The target is a bacterial S9 family peptidase, possibly just one domain of it.

Target sequence: MKTQFITLIFALFATISFAQSTSETPRQNIPTDSAVAYRLFSTQNMYTFIKLDTRNGQMWQVQWSTKGSQYRFETTLSDVPLVNKDEEKNDRFFLYPTTNIYNFILLDQVDGRTWQVQWGKEGERAVIRIY

Starting nanobody, numbered sequentially along the chain: QVQLQESGGGLVQPGGSLRLSCTASESLSNFLVMGWYRQISGKERELVARIIIADSGTDYSDSVKGRFTITRDNTKNTVYLQMNSLKRGDTAVYYCNAGRLIGRGLADIWGQGTQVTVSS

The predicted pose of the binder on its target:
């Protein structure tokens, strides 16, 4: 099985998460200062990333290309914040790819809610709560 | 196979107007972006205008801003370029272009082109 997306970054986080301090040693390299408001996730399409506002779950498709400037732009994938402003927290939301090229799972890392996120062309974009 | 058919080119005097049409062989909602390029004789093709299908956002080259307008009509599967206040420097072959995400890649689709000649 070939899972060749942001596996490297995810593996680094997993390693950090399990290296719990058992003594008074400072953990200043733990990613509190790496927690960020926005993250960029590659898709299996060469020309498309998903930008996530990690604080509230809003998302954009980010298009790029070497074929011309007409292919460089952003469009809204979801403009609905999934938490109130006072509940926003860096890295609250995170995206996980699926083996379906057009679908991700969005996780609320605070309360465990999940959504199917479908990206693509107009009319095929969706953010669907999973119960 | 997706096809793009341009029409509306022709001969016009400086200061005149033309409207170019580009009709797709399928729904415009299938595309990521559509637009117009032009090729002035002896030069490379250059972007004139584009319309982003998902949100109808438009962009124009500096040389045509305020004179040209790109619009679309989903019921006719057609994108238009309204060209006003035409100048001799607008003389070119105008090409309709569309991009479509397909699997891992992007299909870059072109029409055959329509000649616009601005001459007195």
């Amino acid at each position: 099985m070939k899972t060749q997306f942001i596996t490297l970054i995810f593996a680094l986080f997993a390693t950090i998460s399990f290296a719990q301090s058992t003594s008074e040693t400072p953990r200043q390299n733990i990613p509190t200062d790496s927690a960020v408001a926005y993250r960029l996730f590659s898709t299996q399409n060469m020309y498309t990333f998903i930008k996530l506002d990690t604080r509230n779950g809003q998302m954009w498709q980010v298009q790029w290309s070497t074929k011309g400037s007409q292919y460089r732009f952003e469009t809204t994938l979801s403009d609905v914040p999934l938490v109130n402003k006072d509940e926003e927290k860096n890295d609250r939301f995170f995206l996980y790819p699926t083996t379906n090229i057009y679908n991700f799972i969005l996780l609320d890392q605070v309360d465990g809610r999940t959504w199917q996120v479908q990206w693509g062309k107009e009319g095929e974009r969706a953010v669907i709560r999973i119960y | 196979q997706v096809q793009l058919q341009e029409s509306g080119g022709g001969l016009v005097q400086p200061g005149g107007s033309l409207r170019l049409s580009c009709t797709a062989s399928e729904s415009l909602s299938n595309f990521l972006v559509m637009g117009w390029y032009r090729q002035i004789s002896g030069k490379e093709r250059e972007l004139v205008a584009r319309i982003i299908i998902a949100d109808s956002g438009t962009d124009y080259s500096d040389s045509v801003k305020g004179r040209f307008t790109i619009t679309r009509d989903n019921t006719k599967n057609t994108v238009y370029l309204q060209m006003n206040s035409l100048k001799r420097g607008d003389t070119a072959v105008y090409y309709c272009n569309a991009g479509r995400l397909i699997g891992r890649g992007l299909a870059d689709i072109w029409g055959q082109g329509t000649q616009v000649t601005v001459s007195s």

Every structure and binding change here is a computational prediction, not something observed in an experiment.

The binder's Arg104, in CDR3, forms a backbone-to-backbone hydrogen bond with the target's Met46. What happens to binding with R104N?

Prediction: It is roughly unchanged, and the starting design remains the parent sequence. Asparagine keeps the bond, which needs no particular side chain, although the binder's Gly103 loses its hydrogen bond to the target's Tyr102.

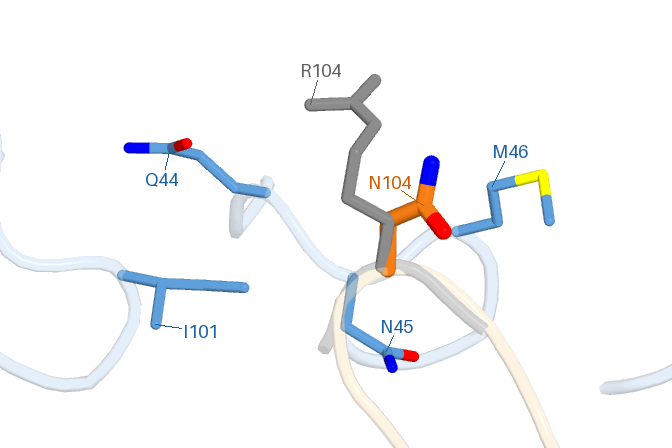
R104N near the target's Gln44, Asn45 and Met46, with the old side chain gray, the new one orange and target residues blue. Only one of the repeated predictions is pictured each time, with dashes for its possible hydrogen bonds; a bond that most other predictions lack is treated as absent in the text.

The binder's Arg50, in CDR2, hydrogen-bonds to the target backbone at Ser69, Gln70 and Arg72 and rests against Gln70 and Phe73. Would an R50L design beat the parent sequence?

Prediction: No, it would fall far short. No reliable binding pose emerges. Arginine can donate hydrogen bonds to several backbone carbonyls at once, and leucine to none, so the edit probably removes an anchor.

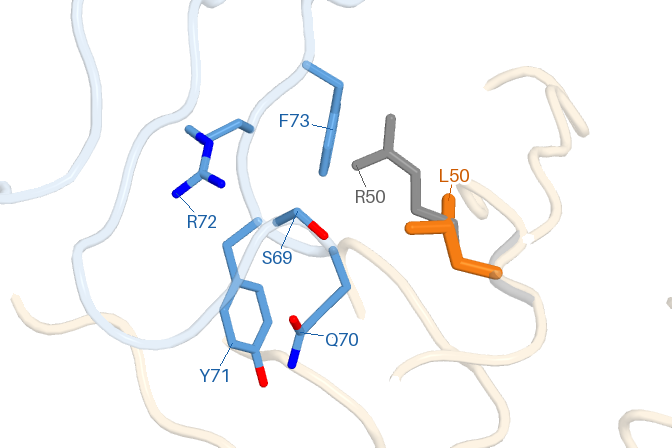
R50L, overlaid on the parent's pose, by target residues Ser69 to Phe73.

The binder's Leu32 (CDR1) lies against the target's Gln63 and Phe73. In CDR3, Leu101 grazes target residues Asn45, Thr48, Gln63 and Trp119, and Gly105 bonds to Asn45 through its backbone. True or false: L32W, L101N and G105E together change binding very little.

Prediction: False; binding deteriorates sharply. Trp32 reaches the target's Gln63, Trp119, Gly120 and Lys121 but not Phe73. Asn101 meets Asn45 and hydrogen-bonds to Thr48 and Gln63, while Glu105 keeps the backbone bond. These contacts do not explain the loss or single out an edit.

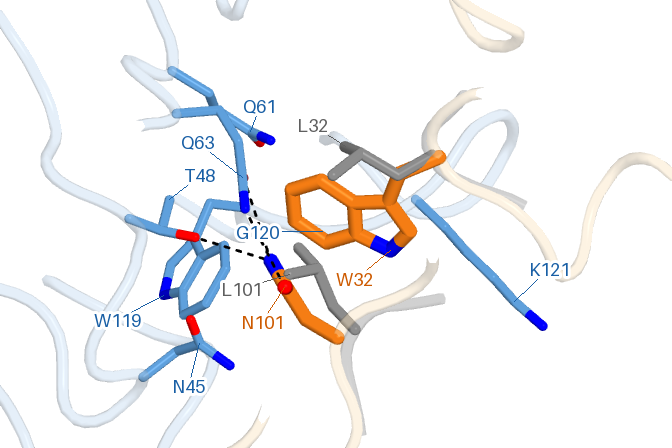
L32W and L101N among the target's Thr48, Gln63, Trp119 and Lys121.

The binder's Leu32 touches the target's Gln63 and Phe73, Ile52 (CDR2) also touches Phe73, and Ala98 (CDR3) brushes the target's Tyr71. Is binding enhanced by L32V, I52V and A98W?

Prediction: No, it is greatly diminished, and the design cannot be placed with confidence. Two shorter side chains may leave Phe73 poorly covered, or tryptophan may be too bulky at 98.

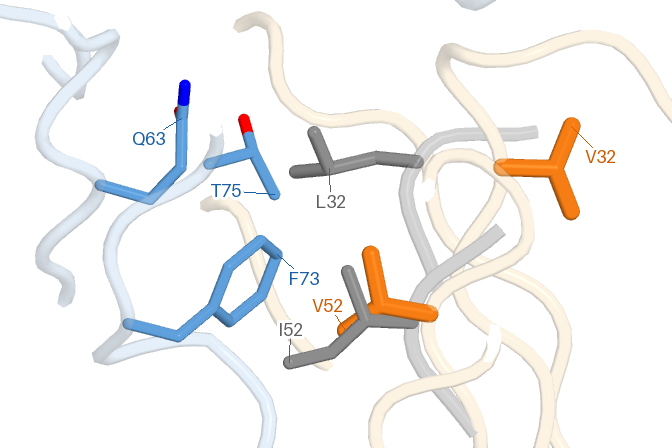
L32V and I52V, overlaid on the parent's pose, near the target's Gln63 and Phe73.

The binder's Ala54 (CDR2) sits against the target's Thr75. In CDR3, Ile102 skims the target's Asn45 and Tyr102, and Arg104 pairs with the Met46 backbone. Will a design with A54K, I102L and R104I bind worse?

Prediction: Yes, worse. Lys54 contacts the target's Thr76, Glu122 and Arg125, Leu102 makes no lasting contact, and Ile104 keeps the backbone bond. The binder gains contacts at Ser29, Asn30 and Asp55, but its Leu32 leaves the target's Phe73. The cause is unclear from this mixed picture.

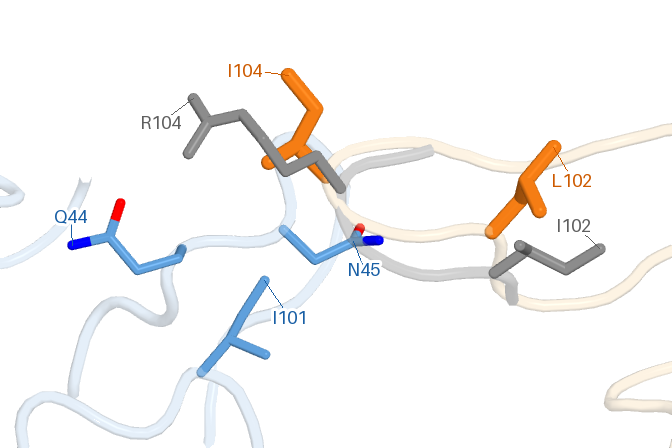
R104I and I102L near the target's Gln44, Asn45 and Ile101, with the parent overlaid on the new pose.

The binder's Asp108, in CDR3, nestles against the target's Tyr71 and hydrogen-bonds to it. What does D108Y do to binding?

Prediction: Binding gets much weaker, with no dependable pose. A small carboxylate is a good partner for a tyrosine hydroxyl, and a large, neutral ring probably cannot take its place.

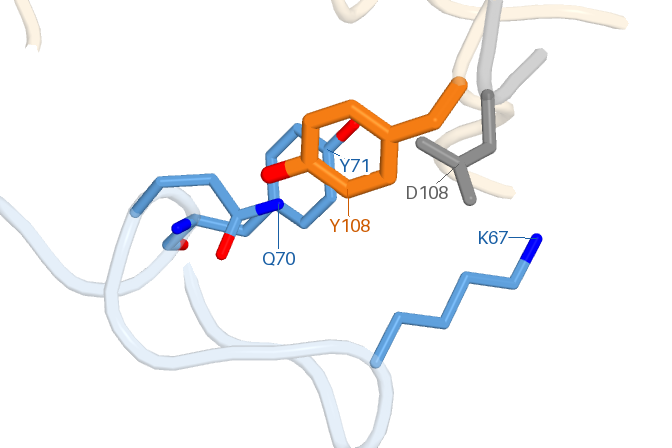
D108Y, overlaid on the parent's pose, beside the target's Lys67, Gln70 and Tyr71.

In the binder's CDR1, Ser29 lightly touches the target's Lys121 and Glu122, and Asn30 hydrogen-bonds to Lys121. Arg50 grips the target backbone around Gln70. If S29V, N30S and R50Q were built in, would the design beat the parent sequence?

Prediction: No, it would trail badly, and its pose is uncertain. Glutamine is polar but lacks arginine's reach and charge. That echoes R50L, though the CDR1 edits may contribute.

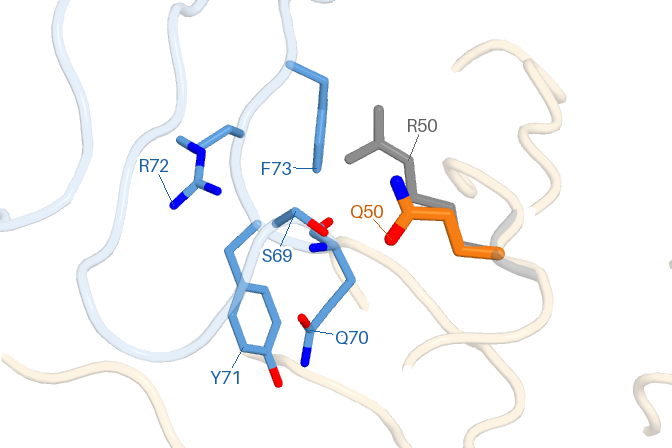
R50Q, overlaid on the parent's pose, by the target's Ser69, Gln70, Arg72 and Phe73.

The binder's Ser29 grazes the target's Lys121 and Glu122, Leu32 leans on Gln63 and Phe73, and Leu101 brushes Asn45, Thr48, Gln63 and Trp119. True or false: S29D, L32N and L101I make little difference to binding.

Prediction: False; binding falls steeply, and no convincing pose is found. Aspartate might repel the target's Glu122, and asparagine gives up leucine's nonpolar surface, but the edits' effects cannot be separated.

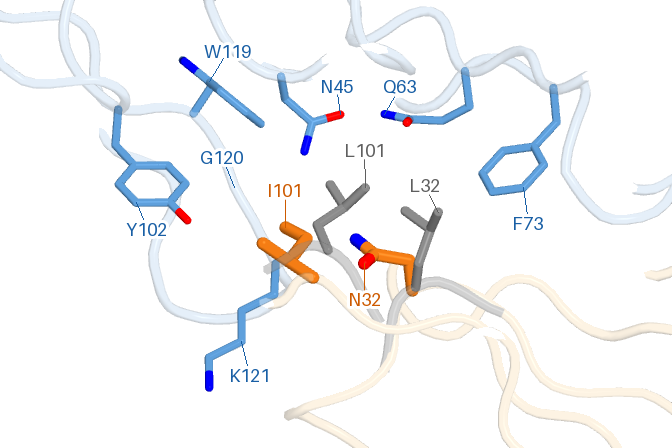
L101I and L32N, overlaid on the parent's pose, near the target's Gln63, Phe73 and Trp119.

The binder's Gly57, in CDR2, has no consistent contact with the target. Does G57R enhance binding?

Prediction: Yes, it is enhanced, and this design becomes the parent sequence. Arg57 hydrogen-bonds to the backbone of the target's Glu74. Nearby, the binder's Asp55 gains a hydrogen bond to the target's Thr75, and Ala54 trades Thr75 for Glu122. The long arginine seems to secure CDR2, outweighing the packing lost by the binder's Leu32 on Phe73 and Arg50 on Gln70.

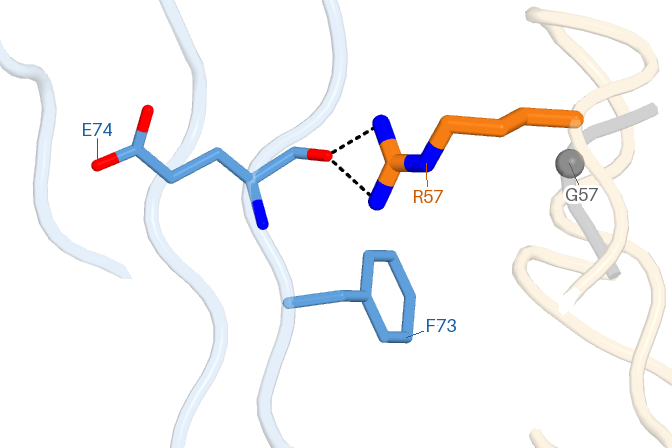
G57R beside the target's Phe73 and Glu74.

The binder's Leu32 now rests on the target's Gln63, Val33 (CDR1) covers Tyr71 and Phe73, and Asp55 hydrogen-bonds to Thr75 and the Thr76 backbone. Are L32F, V33D and D55L going to make binding worse?

Prediction: Yes, far worse, leaving no trustworthy pose. Placing a charge against two aromatic rings is probably costly, and leucine cannot make aspartate's side-chain hydrogen bonds. The larger ring at 32 may also matter.

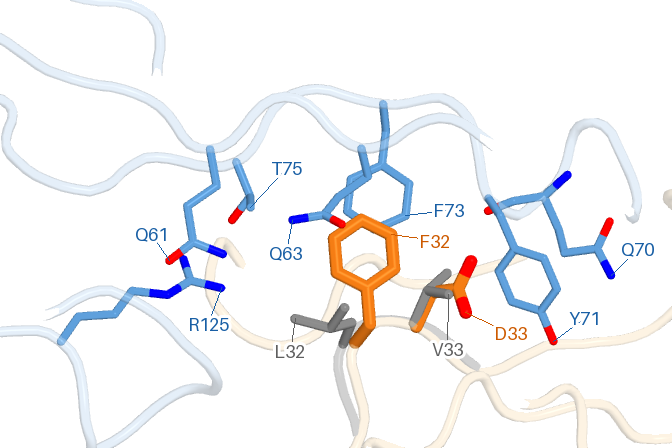
L32F and V33D, overlaid on the parent's pose, near the target's Gln63, Tyr71 and Phe73.

The binder's Asn30 hydrogen-bonds to the target's Lys121, Ile102 has no stable contact, and Gly105 bonds to Asn45 through its backbone. What happens to binding with N30D, I102E and G105D?

Prediction: It improves, and all three edits join G57R in the parent sequence. Asp30 forms a salt bridge with the target's Lys121. Asp105 keeps the backbone bond, touches Met46 and forms a salt bridge with Lys67, while Glu102 finds no steady partner. The binder's Ser29 also gains a hydrogen bond to the target's Glu122. Pairing acids with two lysines is a plausible explanation, though no edit is tested alone.

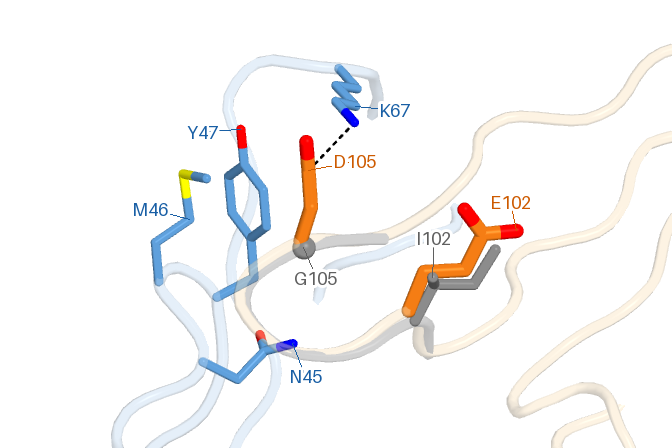
G105D and I102E near the target's Asn45, Met46 and Lys67.

In this parent, the binder's Ala98 bonds through its backbone to the target's Tyr71, and Arg104 hydrogen-bonds to Gln44 as well as the Met46 backbone. Leu106 (CDR3) lies against Tyr47 and Tyr71, with a backbone bond to Lys67. Would A98F, R104I and L106F give a design that beats it?

Prediction: No, it would fall short. Phe98 loses contact, Ile104 retains only the backbone bond, and Phe106 keeps both tyrosines but drops the Lys67 bond. Despite some gains elsewhere, the binder's Ser29 and framework Arg72 release the target's Glu122. The combined loss of polar contacts may be responsible.

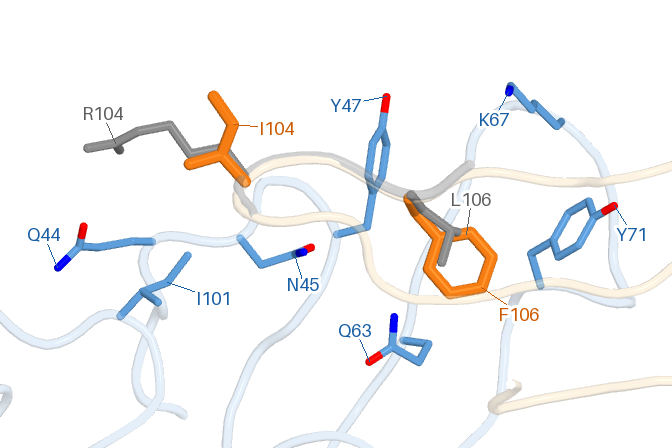
R104I and L106F near the target's Gln44, Tyr47, Lys67 and Tyr71.

The binder's Asp30 pairs with the target's Lys121, while Ala98 and Asp108 both hydrogen-bond to Tyr71. True or false: D30E, A98W and D108F leave binding much as it is.

Prediction: False; binding deteriorates. Glu30 preserves the salt bridge, but Trp98 has no steady contact and Phe108 touches Tyr71 without bonding. The binder's Val33 also comes away from Tyr71, so a weaker hold on that tyrosine is a likely contributor.

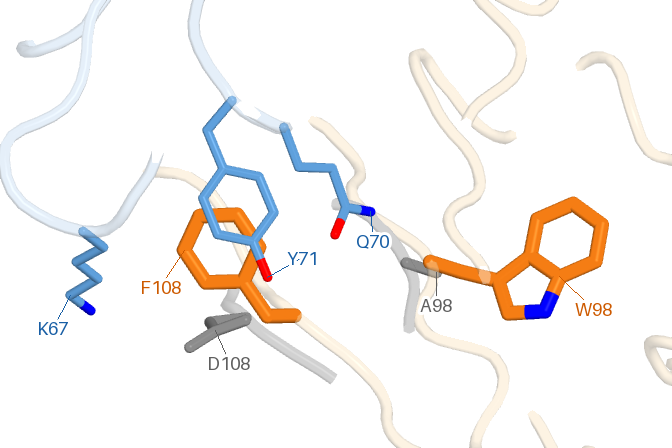
D108F and A98W beside the target's Lys67, Gln70 and Tyr71.

The binder's Ser29 hydrogen-bonds to the target's Glu122, as Ala98 and Asp108 do to Tyr71. Is binding enhanced by S29Y, A98T and D108Y?

Prediction: No, it drops greatly. Tyr29 still touches Glu122, Thr98 only grazes Tyr71, and all three hydrogen bonds disappear. Tyr108 lies against the target's Lys67 and Tyr71 and bonds to Ser65 instead, while the binder's Leu106 loses Tyr71. The result fits the earlier cost of D108Y alone, though the other edits may add to it.

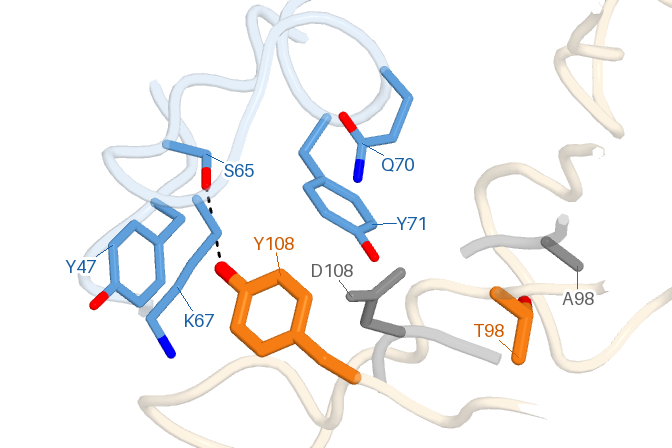
D108Y and A98T near the target's Ser65, Lys67 and Tyr71.

The binder's Ala98 holds the target's Tyr71 through a backbone hydrogen bond. Will A98I on its own bind worse?

Prediction: Yes, worse. The bond survives, but the binder's Ser29 loses its hydrogen bond to the target's Glu122, and framework Leu47 leaves the target's Gln70. Such scattered changes suggest that a larger side chain alters how the binder sits.

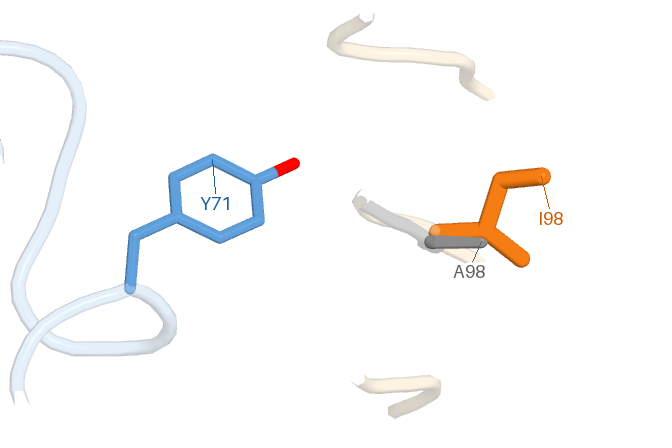
A98I beside the target's Tyr71.

The binder's Asp108 touches and hydrogen-bonds to the target's Tyr71. What happens to binding if we go with D108E?

Prediction: Very little, and the parent sequence stays. Glutamate keeps both interactions and reaches the target's Lys67, while the binder's Ala98 loses its bond to Tyr71. Either length of acid appears to serve here.

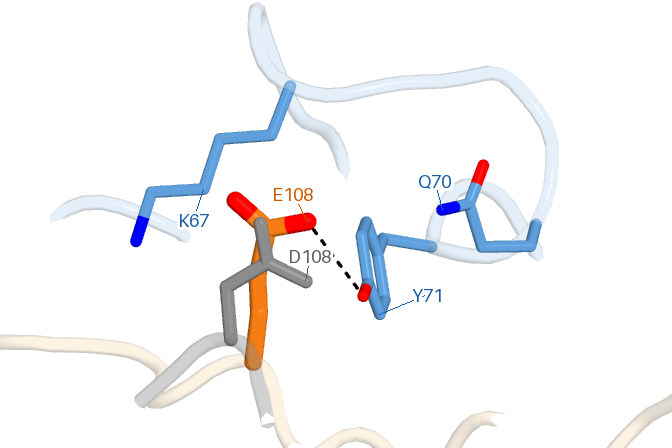
D108E near the target's Lys67, Gln70 and Tyr71.

The binder's Ile52 rests on the target's Phe73, Arg104 bonds to Gln44 and Met46, and Asp108 bonds to Tyr71. Would a design with I52L, R104F and D108E outdo the parent sequence?

Prediction: No, it would be weaker. Leu52 adds contact with the target's Thr75, and Glu108 behaves as before. Phe104 keeps the Met46 bond and lies against the target's Gln44 and Ile101, without bonding to Gln44. The binder's hydrogen bonds from Ser29 to Glu122 and Asp55 to Thr75 also go. Since D108E alone is neutral, suspicion falls on the other two edits.

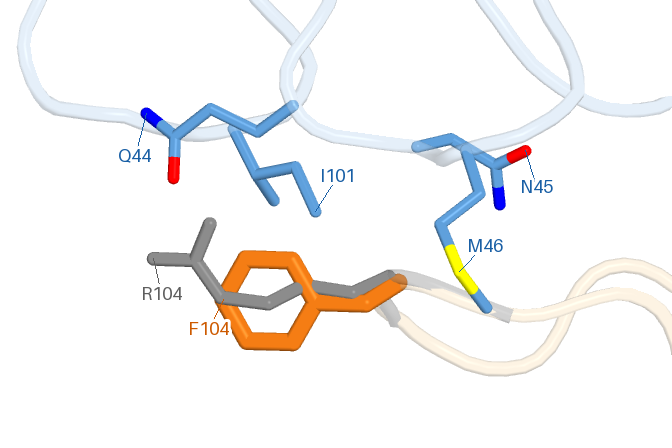
R104F among the target's Gln44, Asn45, Met46 and Ile101.

The backbone of the binder's Ala98 hydrogen-bonds to the target's Tyr71. True or false: A98F alone changes binding very little.

Prediction: False; binding deteriorates greatly. The bond remains, yet the binder's Ser29 and Ala54 both lose the target's Glu122. As with isoleucine, added bulk may disturb the fit elsewhere, although the contacts do not show how.

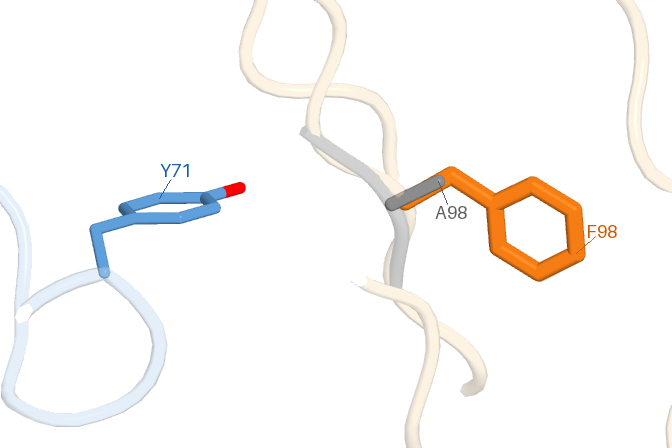
A98F beside the target's Tyr71.

The best design overall carries N30D, G57R, I102E and G105D. It has a confidently modelled interface and is predicted to bind far better than the starting nanobody.

Final sequence: QVQLQESGGGLVQPGGSLRLSCTASESLSDFLVMGWYRQISGKERELVARIIIADSRTDYSDSVKGRFTITRDNTKNTVYLQMNSLKRGDTAVYYCNAGRLEGRDLADIWGQGTQVTVSS

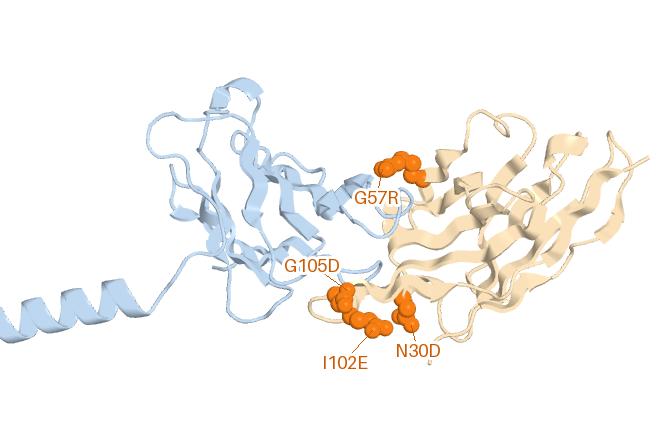
The final complex, with the target pale blue, the binder pale orange and the side chains that differ from the start as orange spheres.

So what does this target want from a binder? The predictions favor a firm hold on its stretch from Ser69 to Thr76. Binder positions 50 and 57 suit arginines that reach the target backbone, and Asp55 bonds to Thr75 and Thr76. Nonpolar Val33, Ile52 and Leu106 cover the target's Tyr47, Tyr71 and Phe73, with Leu32 against Gln63, although edits at these positions come only in combinations. The binder's Tyr37 and Asn97 hold the target's Gln70, and position 108 favors aspartate or glutamate facing Tyr71.

Around that core, the predictions favor complementary charges: binder aspartates at 30 and 105 meet the target's Lys121 and Lys67, and the binder's Arg72 meets Glu122. Binder position 104 keeps its backbone bond to Met46 with every side chain tried, but each design with a hydrophobic residue there fares worse. The computed results argue against replacing the binder's Arg50, putting an aromatic ring at 108, or enlarging Ala98.